The target was a catechol 2,3-dioxygenase-like lactoylglutathione lyase family enzyme from Actinomycetota.

Target sequence: MPLTELSTVVVPVRDQAAALAFYTGTLGLEKISDFTYDTGERWLEVAPPGQIISLCLVASEVTGVETGIAVCSDDLPGDLERFRAAGARVDDAPLEPGVVVVWAGAPLAGRPPQFRVWDPDGNSLLIVAQVP

Starting nanobody, numbered sequentially along the chain: QVQLVETGGGLVQPGGSLRLSCTASGFTYGKYNDNWVRQAPGKGLEWLSGIPRLGIVTSYADSVKGRFTISRDNAKNTLYLQMNSLQPDDTAVYFCARSLKFTPDMTPEDMDYWGQGTQVTVSS

Folding the sequences together gives this model.
């Protein structure tokens, strides 16, 4: 069994410290890896508490990616309001089913309830309501 | 079922060396970070060393830095600790343990599964 599981997804960021503050402070993710190579480069990963698949926040001059990453929420309207109140750019409201929104190369269904959030470098993630 | 099994402990003279091994089974080994933790007689747990799941960086407590070397072989699901220049105060039960976290502030509380431990005794 050569391939086993997904491990990490790269999110390109201009400033890892600023990105860390957003992903942990605004989005509520947890820092799960943080170490520096001999070359001075910092390896930085965040994930929802208790989760293994991570976002790797990698220093880059090329940002603003539609990441294709979906993260589940157990209180989608509450998270939308909380992210907006913290100053994050989010969709005005959860996406309407039947309204065409193309993101990361694919149409978003709007079901279950979902909205996009943008980090300070213009990368976007999809927040999706947990289905009971 | 998750298993971590330490081997290689024993009696060694001061200044001597030992190599500990920890064989993992029952989980996706490459998904977890590996750590060594010890408990000296009558003392609390002390985190010693860690290596992230990709094996590309190592971290050490100041008490063992320069004397101990951690490594892992993902093809064999095995973690190693090379211990050199052993002194009597290195006498302890040595545990391998896995974690999802690998950060500069590692503590024994960050471990989510533990081996049973192997005794290392440094004595003339």
């Amino acid at each position: 069994m050569p391939l086993t599981e997904l491990s990490t997804v790269v999110v390109p960021v201009r400033d890892q410290a600023a990105a860390l503050a957003f992903y942990t402070g605004t989005l509520g993710l947890e820092k799960i890896s943080d170490f520096t190579y001999d070359t001075g480069e910092r390896w930085l990963e965040v994930a929802p508490p208790g989760q293994i698949i991570s976002l790797c926040l990698v220093a880059s001059e090329v940002t603003g990616v539609e990441t294709g990453i979906a993260v589940c929420s157990d209180d989608l309207p509450g998270d939308l309001e909380r992210f907006r109140a913290a100053g994050a750019r989010v969709d005005d409201a959860p996406l309407e089913p039947g309204v065409v929104v193309v993101w990361a190369g694919a149409p978003l269904a709007g079901r279950p309830p979902q909205f996009r959030v943008w980090d300070p470098d213009g990368n976007s993630l999809l927040i999706v309501a947990q289905v009971p | 079922q998750v298993q971590l099994v330490e081997t290689g402990g024993g009696l060694v003279q001061p200044g001597g060396s030992l190599r500990l091994s920890c064989t993992a089974s029952g989980f996706t080994y490459g998904k977890y970070n590996d750590n060594w933790v010890r408990q000296a007689p009558g003392k609390g747990l002390e985190w010693l060393s860690g290596i992230p799941r990709l094996g590309i960086v190592t971290s050490y407590a100041d008490s063992v830095k320069g004397r101990f070397t951690i490594s892992r072989d993902n093809a064999k699901n095995t973690l190693y600790l090379q211990m050199n220049s052993l002194q009597p105060d290195d006498t302890a039960v040595y545990f391998c343990a896995r974690s999802l976290k690998f950060t500069p502030d590692m503590t024994p509380e960050d471990m989510d599964y533990w081996g049973q431990g192997t005794q290392v005794t440094v004595s003339s």

Every structure and binding outcome here was computed from a model, and none was measured.

The first round tested p.Ile56Asp in the binder's CDR2, and computed binding stayed about level. Asp56 hydrogen-bonded to target Tyr37, but the starting design had no reliable placement on the target for comparison. The start remained the incumbent, the best design so far.

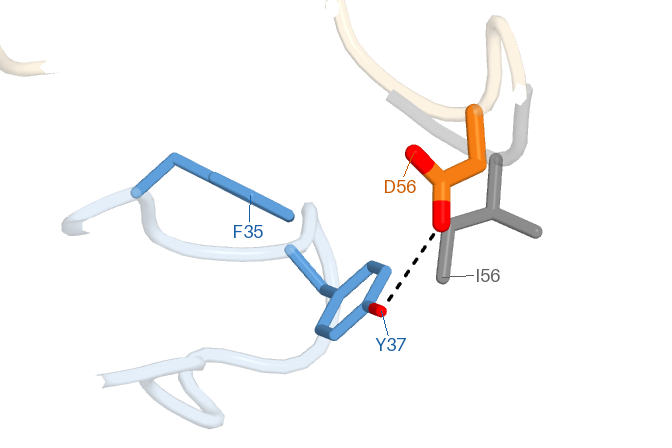
Mutation p.Ile56Asp near target Phe35 and Tyr37, with the old side chain gray, the new one orange and target residues blue. The close-ups each come from a single predicted structure, whose polar contacts are dashed; the discussion ignores those that don't recur across predictions.

The CDR3 pair p.Phe102His and p.Pro104Asn ranked lower and was dropped. It made an aromatic side chain more polar and removed a rigid proline, but neither design docked convincingly, so contacts could not explain the result.

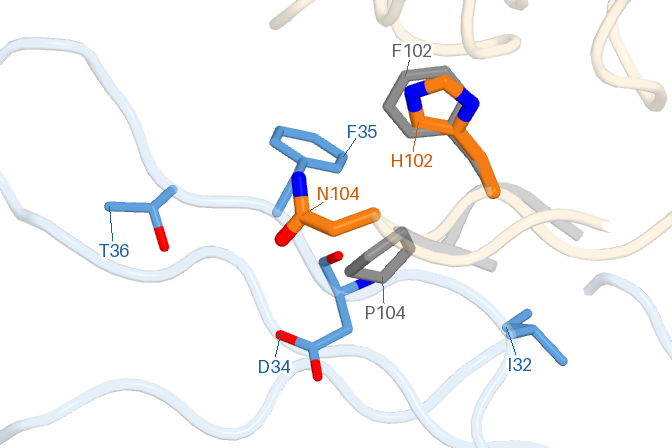
Mutations p.Phe102His and p.Pro104Asn with target Ile32, Asp34, Phe35 and Thr36.

With p.Val57Ala in CDR2, the prediction hardly moved. The binder's placement was uncertain with either side chain, and valine stayed.

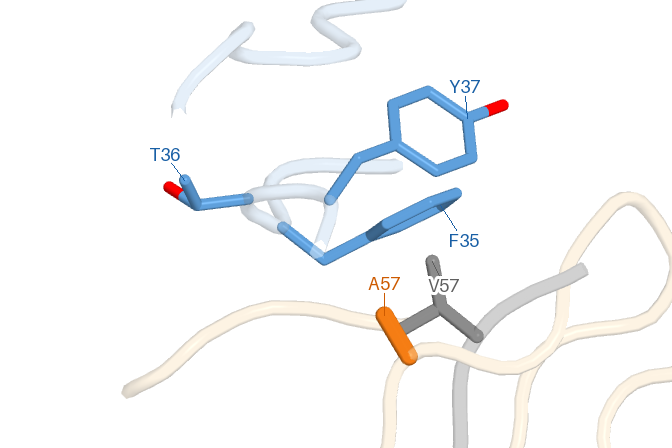
Mutation p.Val57Ala with target Phe35, Thr36 and Tyr37.

Next came p.Tyr29Ser in CDR1, and computed binding went up sharply. The binder now adopted a well-defined pose, with Ser29 hydrogen-bonded to Glu5 in a target loop. A small hydroxyl side chain may have fitted where the bulky ring obstructed docking. This variant became the incumbent.

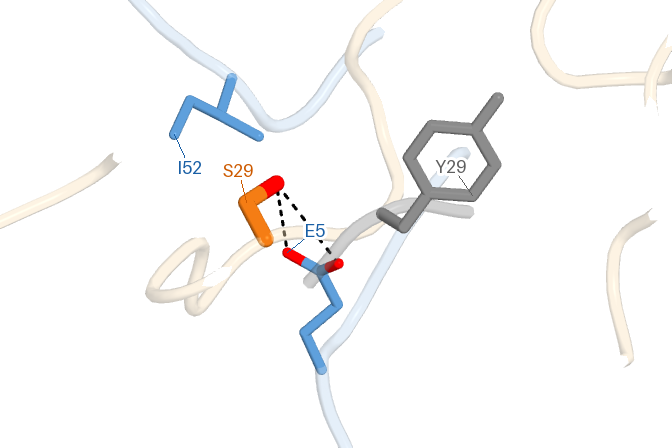
Mutation p.Tyr29Ser with target Glu5 and Ile52, the old binder laid onto the new pose.

Combining p.Gly30Gln in CDR1 with p.Thr103Asn in CDR3 was computed to be unfavorable. Binder residue 30 kept its backbone hydrogen bond to target Glu5, while residue 103 shifted its packing from target Ser33 to Asp34. Either that shift or the loss of glycine's flexibility could have been responsible, and neither mutation was kept.

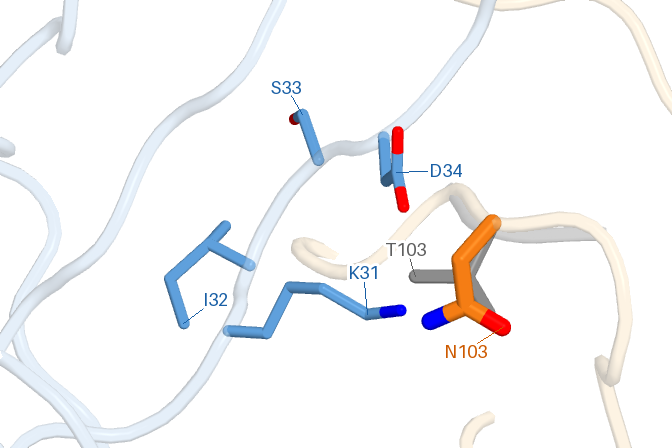
Mutation p.Thr103Asn with target Lys31, Ile32, Ser33 and Asp34.

A variant carrying p.Lys31Gln in CDR1 and p.Arg53Asn in CDR2 came out behind in the prediction. The binder's Lys31 had lain against target Ser7 and Ile52, hydrogen-bonding to both their backbones and to target Ser54. Glutamine preserved the packing but bonded only to Ser7. Binder Arg53 had formed a salt bridge with target Glu45, whereas asparagine found no lasting partner. Removing positive charge near this acidic residue probably hurt, although the round could not apportion the loss. The incumbent stood.

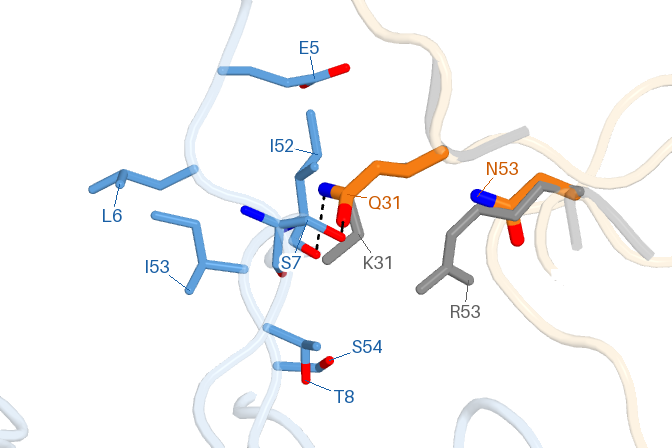
Mutations p.Lys31Gln and p.Arg53Asn with target residues including Ser7, Ile52 and Ser54.

Tested alone, p.Lys31Leu lowered computed binding. Leucine rested against target Glu5, Ser7 and Ile52 but made none of lysine's hydrogen bonds. This suggested that packing was insufficient here and that the site favored lysine's charged tip, a good donor to backbone carbonyls and hydroxyls. Lysine was retained.

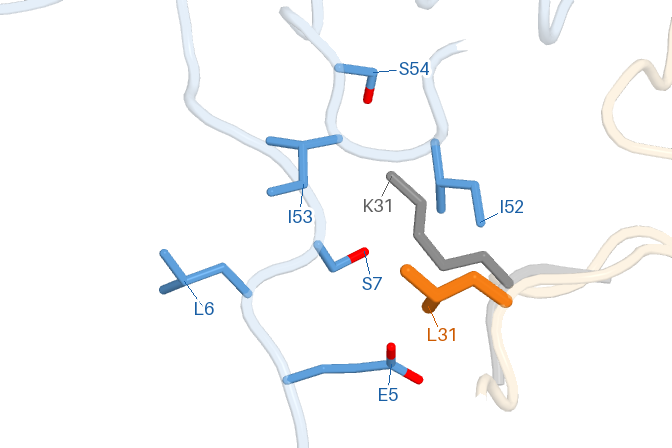
Mutation p.Lys31Leu with target residues including Glu5, Ser7, Ile52 and Ser54.

The CDR3 mutation p.Phe102Tyr ranked alongside the incumbent and was not adopted. Both residues made backbone-to-backbone hydrogen bonds with Ile32 and Asp34 in a target strand, and both leaned on target Phe35. The added hydroxyl seemed to be tolerated without contributing anything.

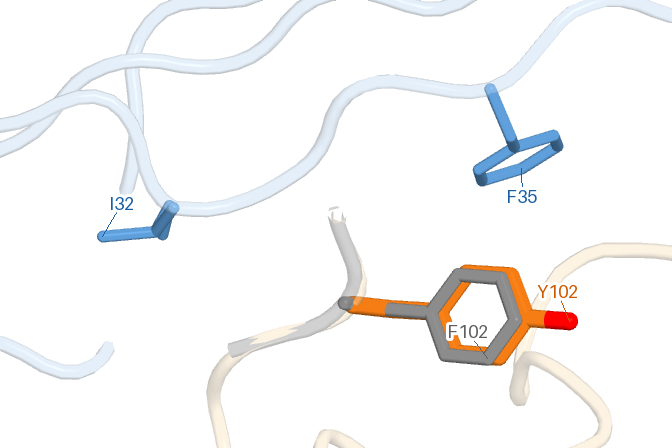
Mutation p.Phe102Tyr with target Ile32 and Phe35.

When p.Lys31Thr was paired with p.Leu54Ile in CDR2, computed binding went down. Threonine touched target Glu5 and Ile52 without reproducing lysine's hydrogen bonds. Binder Leu54 had contacted target Phe35 and Trp43, while isoleucine reached only Trp43. The earlier lysine replacements made position 31 the likelier cause, but the isoleucine was not tested separately. Both mutations were discarded.

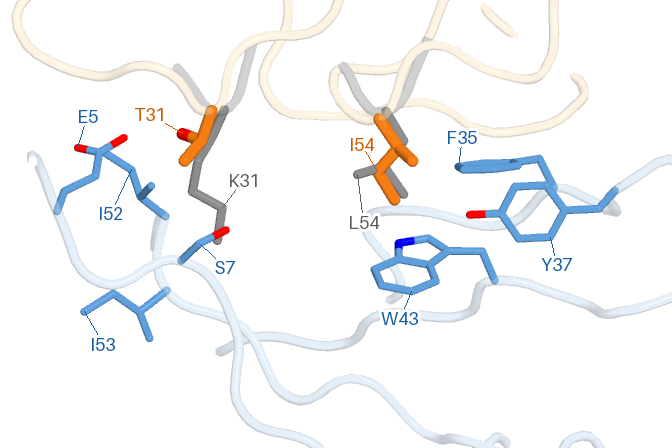
Mutations p.Lys31Thr and p.Leu54Ile with target residues including Glu5, Phe35, Trp43 and Ile52.

The round with p.Leu54Met ended roughly even in the prediction. Methionine gave up leucine's packing against target Phe35 and Trp43 and merely grazed Tyr37, while binder Thr103 picked up contact with target Lys31. Leucine stayed, though its packing appeared dispensable.

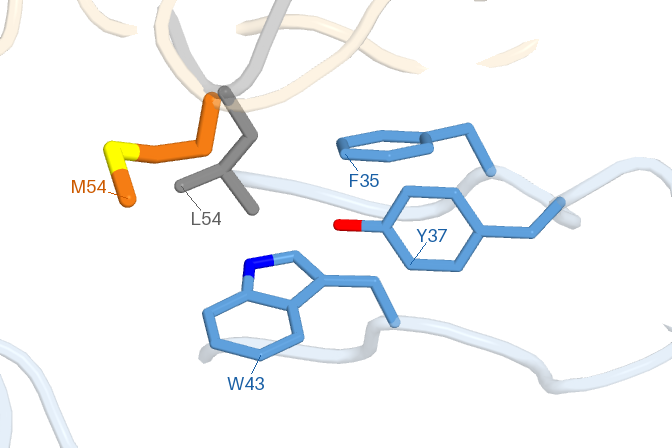
Mutation p.Leu54Met with target Phe35, Tyr37 and Trp43.

In CDR1, p.Gly30Ser left computed binding essentially unchanged. Serine kept the backbone hydrogen bond to target Glu5 and added one from its side chain. Surface hydrogen bonds often gain little because they replace bonds to water, which may have applied here. Glycine remained.

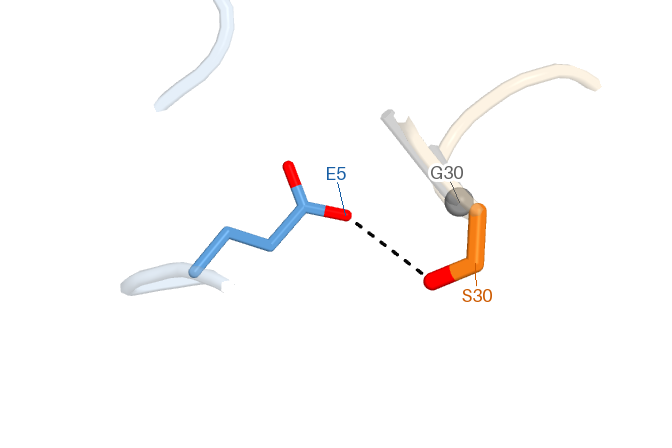
Mutation p.Gly30Ser with target Glu5.

Together, p.Ile56Asp in CDR2 and p.Pro104Glu in CDR3 came out ahead in the prediction. The contacts did not explain why. Binder Ile56 had packed against target Tyr37, whereas aspartate held no consistent contact. Binder Pro104 had rested on target Asp34, and glutamate put a like charge beside that residue, which would normally repel. Binder Thr103 gained contact with target Lys31, but it had also done so in lower-ranked variants. The first round had tested the aspartate only in a poorly docked background, so neither mutation could take the credit. Both entered the incumbent.

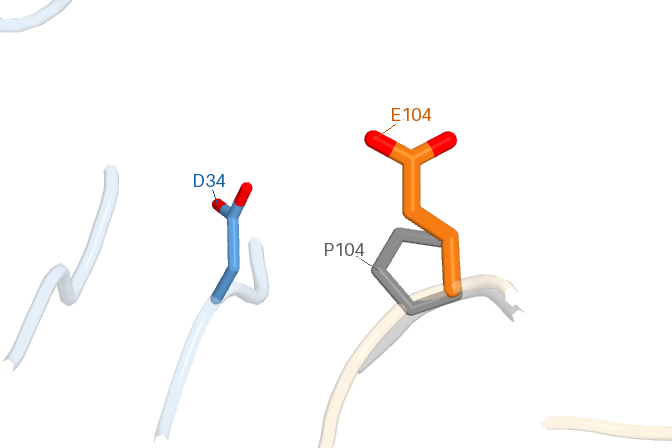
Mutation p.Pro104Glu with target Asp34.

On that background, p.Thr103Phe was computed to be about neutral. Threonine had touched target Lys31 and Asp34, while the ring spread across target Lys31, Ile32 and Ser33. Binder Glu104 lost its close approach to Asp34, met target Phe35 and hydrogen-bonded to the backbone of target Thr36. These attractive-looking changes brought no predicted advantage, so threonine stayed.

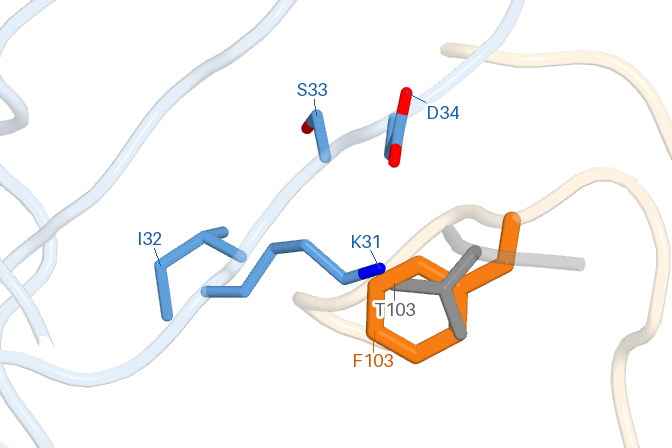
Mutation p.Thr103Phe with target Lys31, Ile32, Ser33 and Asp34.

The CDR2 mutation p.Pro52Phe ranked higher. Proline had contacted only target Phe35, while phenylalanine reached both Phe35 and Trp43. Nearby, binder Leu54 lost its contact with Trp43, and binder Asp56 now packed against and hydrogen-bonded to target Tyr37. A broad, flat ring plausibly suited this aromatic patch, and removing proline may also have let the loop settle differently. The mutation was carried forward.

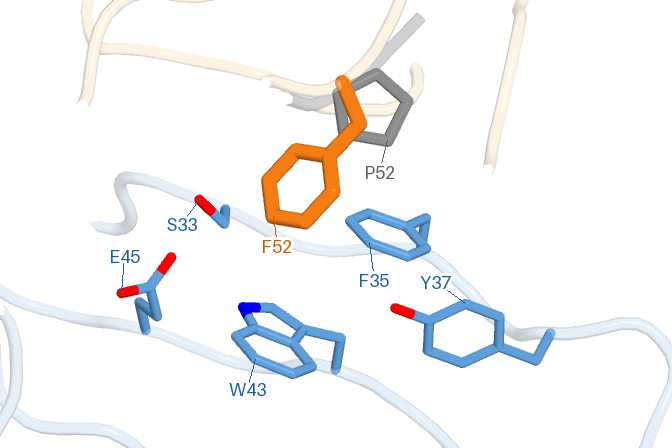
Mutation p.Pro52Phe with target residues including Phe35, Tyr37 and Trp43.

With p.Asp56Phe, computed binding fell. Aspartate's hydrogen bond and packing with target Tyr37 disappeared, and the ring found no stable contact. Binder Glu104 also lost a salt bridge that it made with target Lys31 in the incumbent, along with its proximity to target Asp34. The bulky residue may therefore have disturbed the fit beyond its own loop. Aspartate was retained.

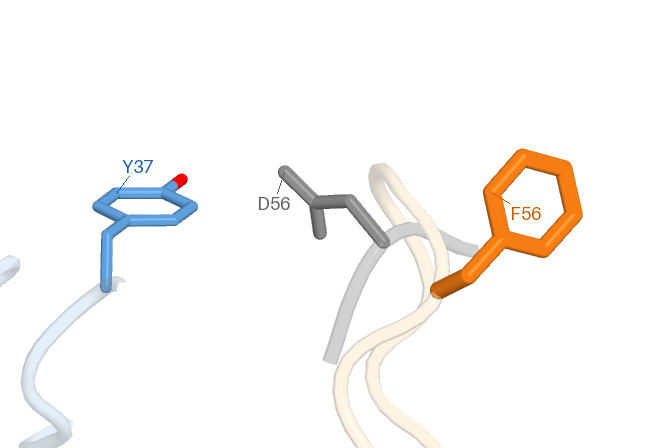
Mutation p.Asp56Phe with target Tyr37.

In CDR3, p.Phe102Ile was computed to be unfavorable and was set aside. Isoleucine preserved the backbone bonds to target Ile32 and Asp34 and the contact with Phe35, and it also touched target Ser33. However, binder Glu104 again lost both its salt bridge to target Lys31 and its proximity to Asp34. Since tyrosine had been tolerated, a six-membered aromatic ring probably fitted better than a branched aliphatic chain.

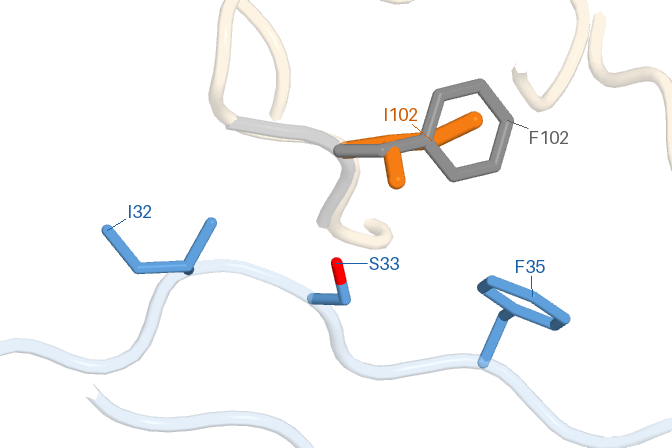
Mutation p.Phe102Ile with target Ile32, Ser33 and Phe35.

The best design overall carried p.Tyr29Ser, p.Pro52Phe, p.Ile56Asp and p.Pro104Glu. It ranked far above the start, and its interface was predicted with confidence.

Final sequence: QVQLVETGGGLVQPGGSLRLSCTASGFTSGKYNDNWVRQAPGKGLEWLSGIFRLGDVTSYADSVKGRFTISRDNAKNTLYLQMNSLQPDDTAVYFCARSLKFTEDMTPEDMDYWGQGTQVTVSS

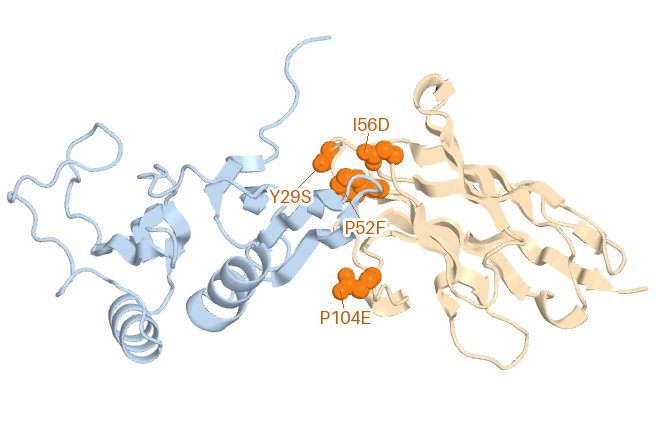
The whole final complex, with the target pale blue, the binder pale orange and side chains that differ from the start as orange spheres.

In the binder's CDR1, the predictions favored a small polar residue at 29, which joined the backbone of residue 30 in bonding to target Glu5. They also favored lysine at 31, hydrogen-bonded to target Ser7, Ile52 and Ser54 and, in the final model, salt-bridged to target Glu45.

In CDR2, they favored phenylalanine at 52 against target Phe35 and Trp43. The best model also placed binder Arg53 against target Glu45, Asp56 against target Tyr37, and Val57 across target Phe35 and Tyr37, though their separate contributions were less certain.

In CDR3, they favored phenylalanine or tyrosine at 102, with its backbone paired to the target strand at Ile32 and Asp34. Around it, binder Leu100 covered target Ile52, while binder Lys101 and Glu104 formed salt bridges with target Glu30 and Lys31, respectively.

The choices to avoid in the binder, by these predictions, were tyrosine at 29, phenylalanine at 56, isoleucine at 102 and an uncharged replacement for Lys31. Extra contacts from serine at 30 or phenylalanine at 103 brought no computed gain.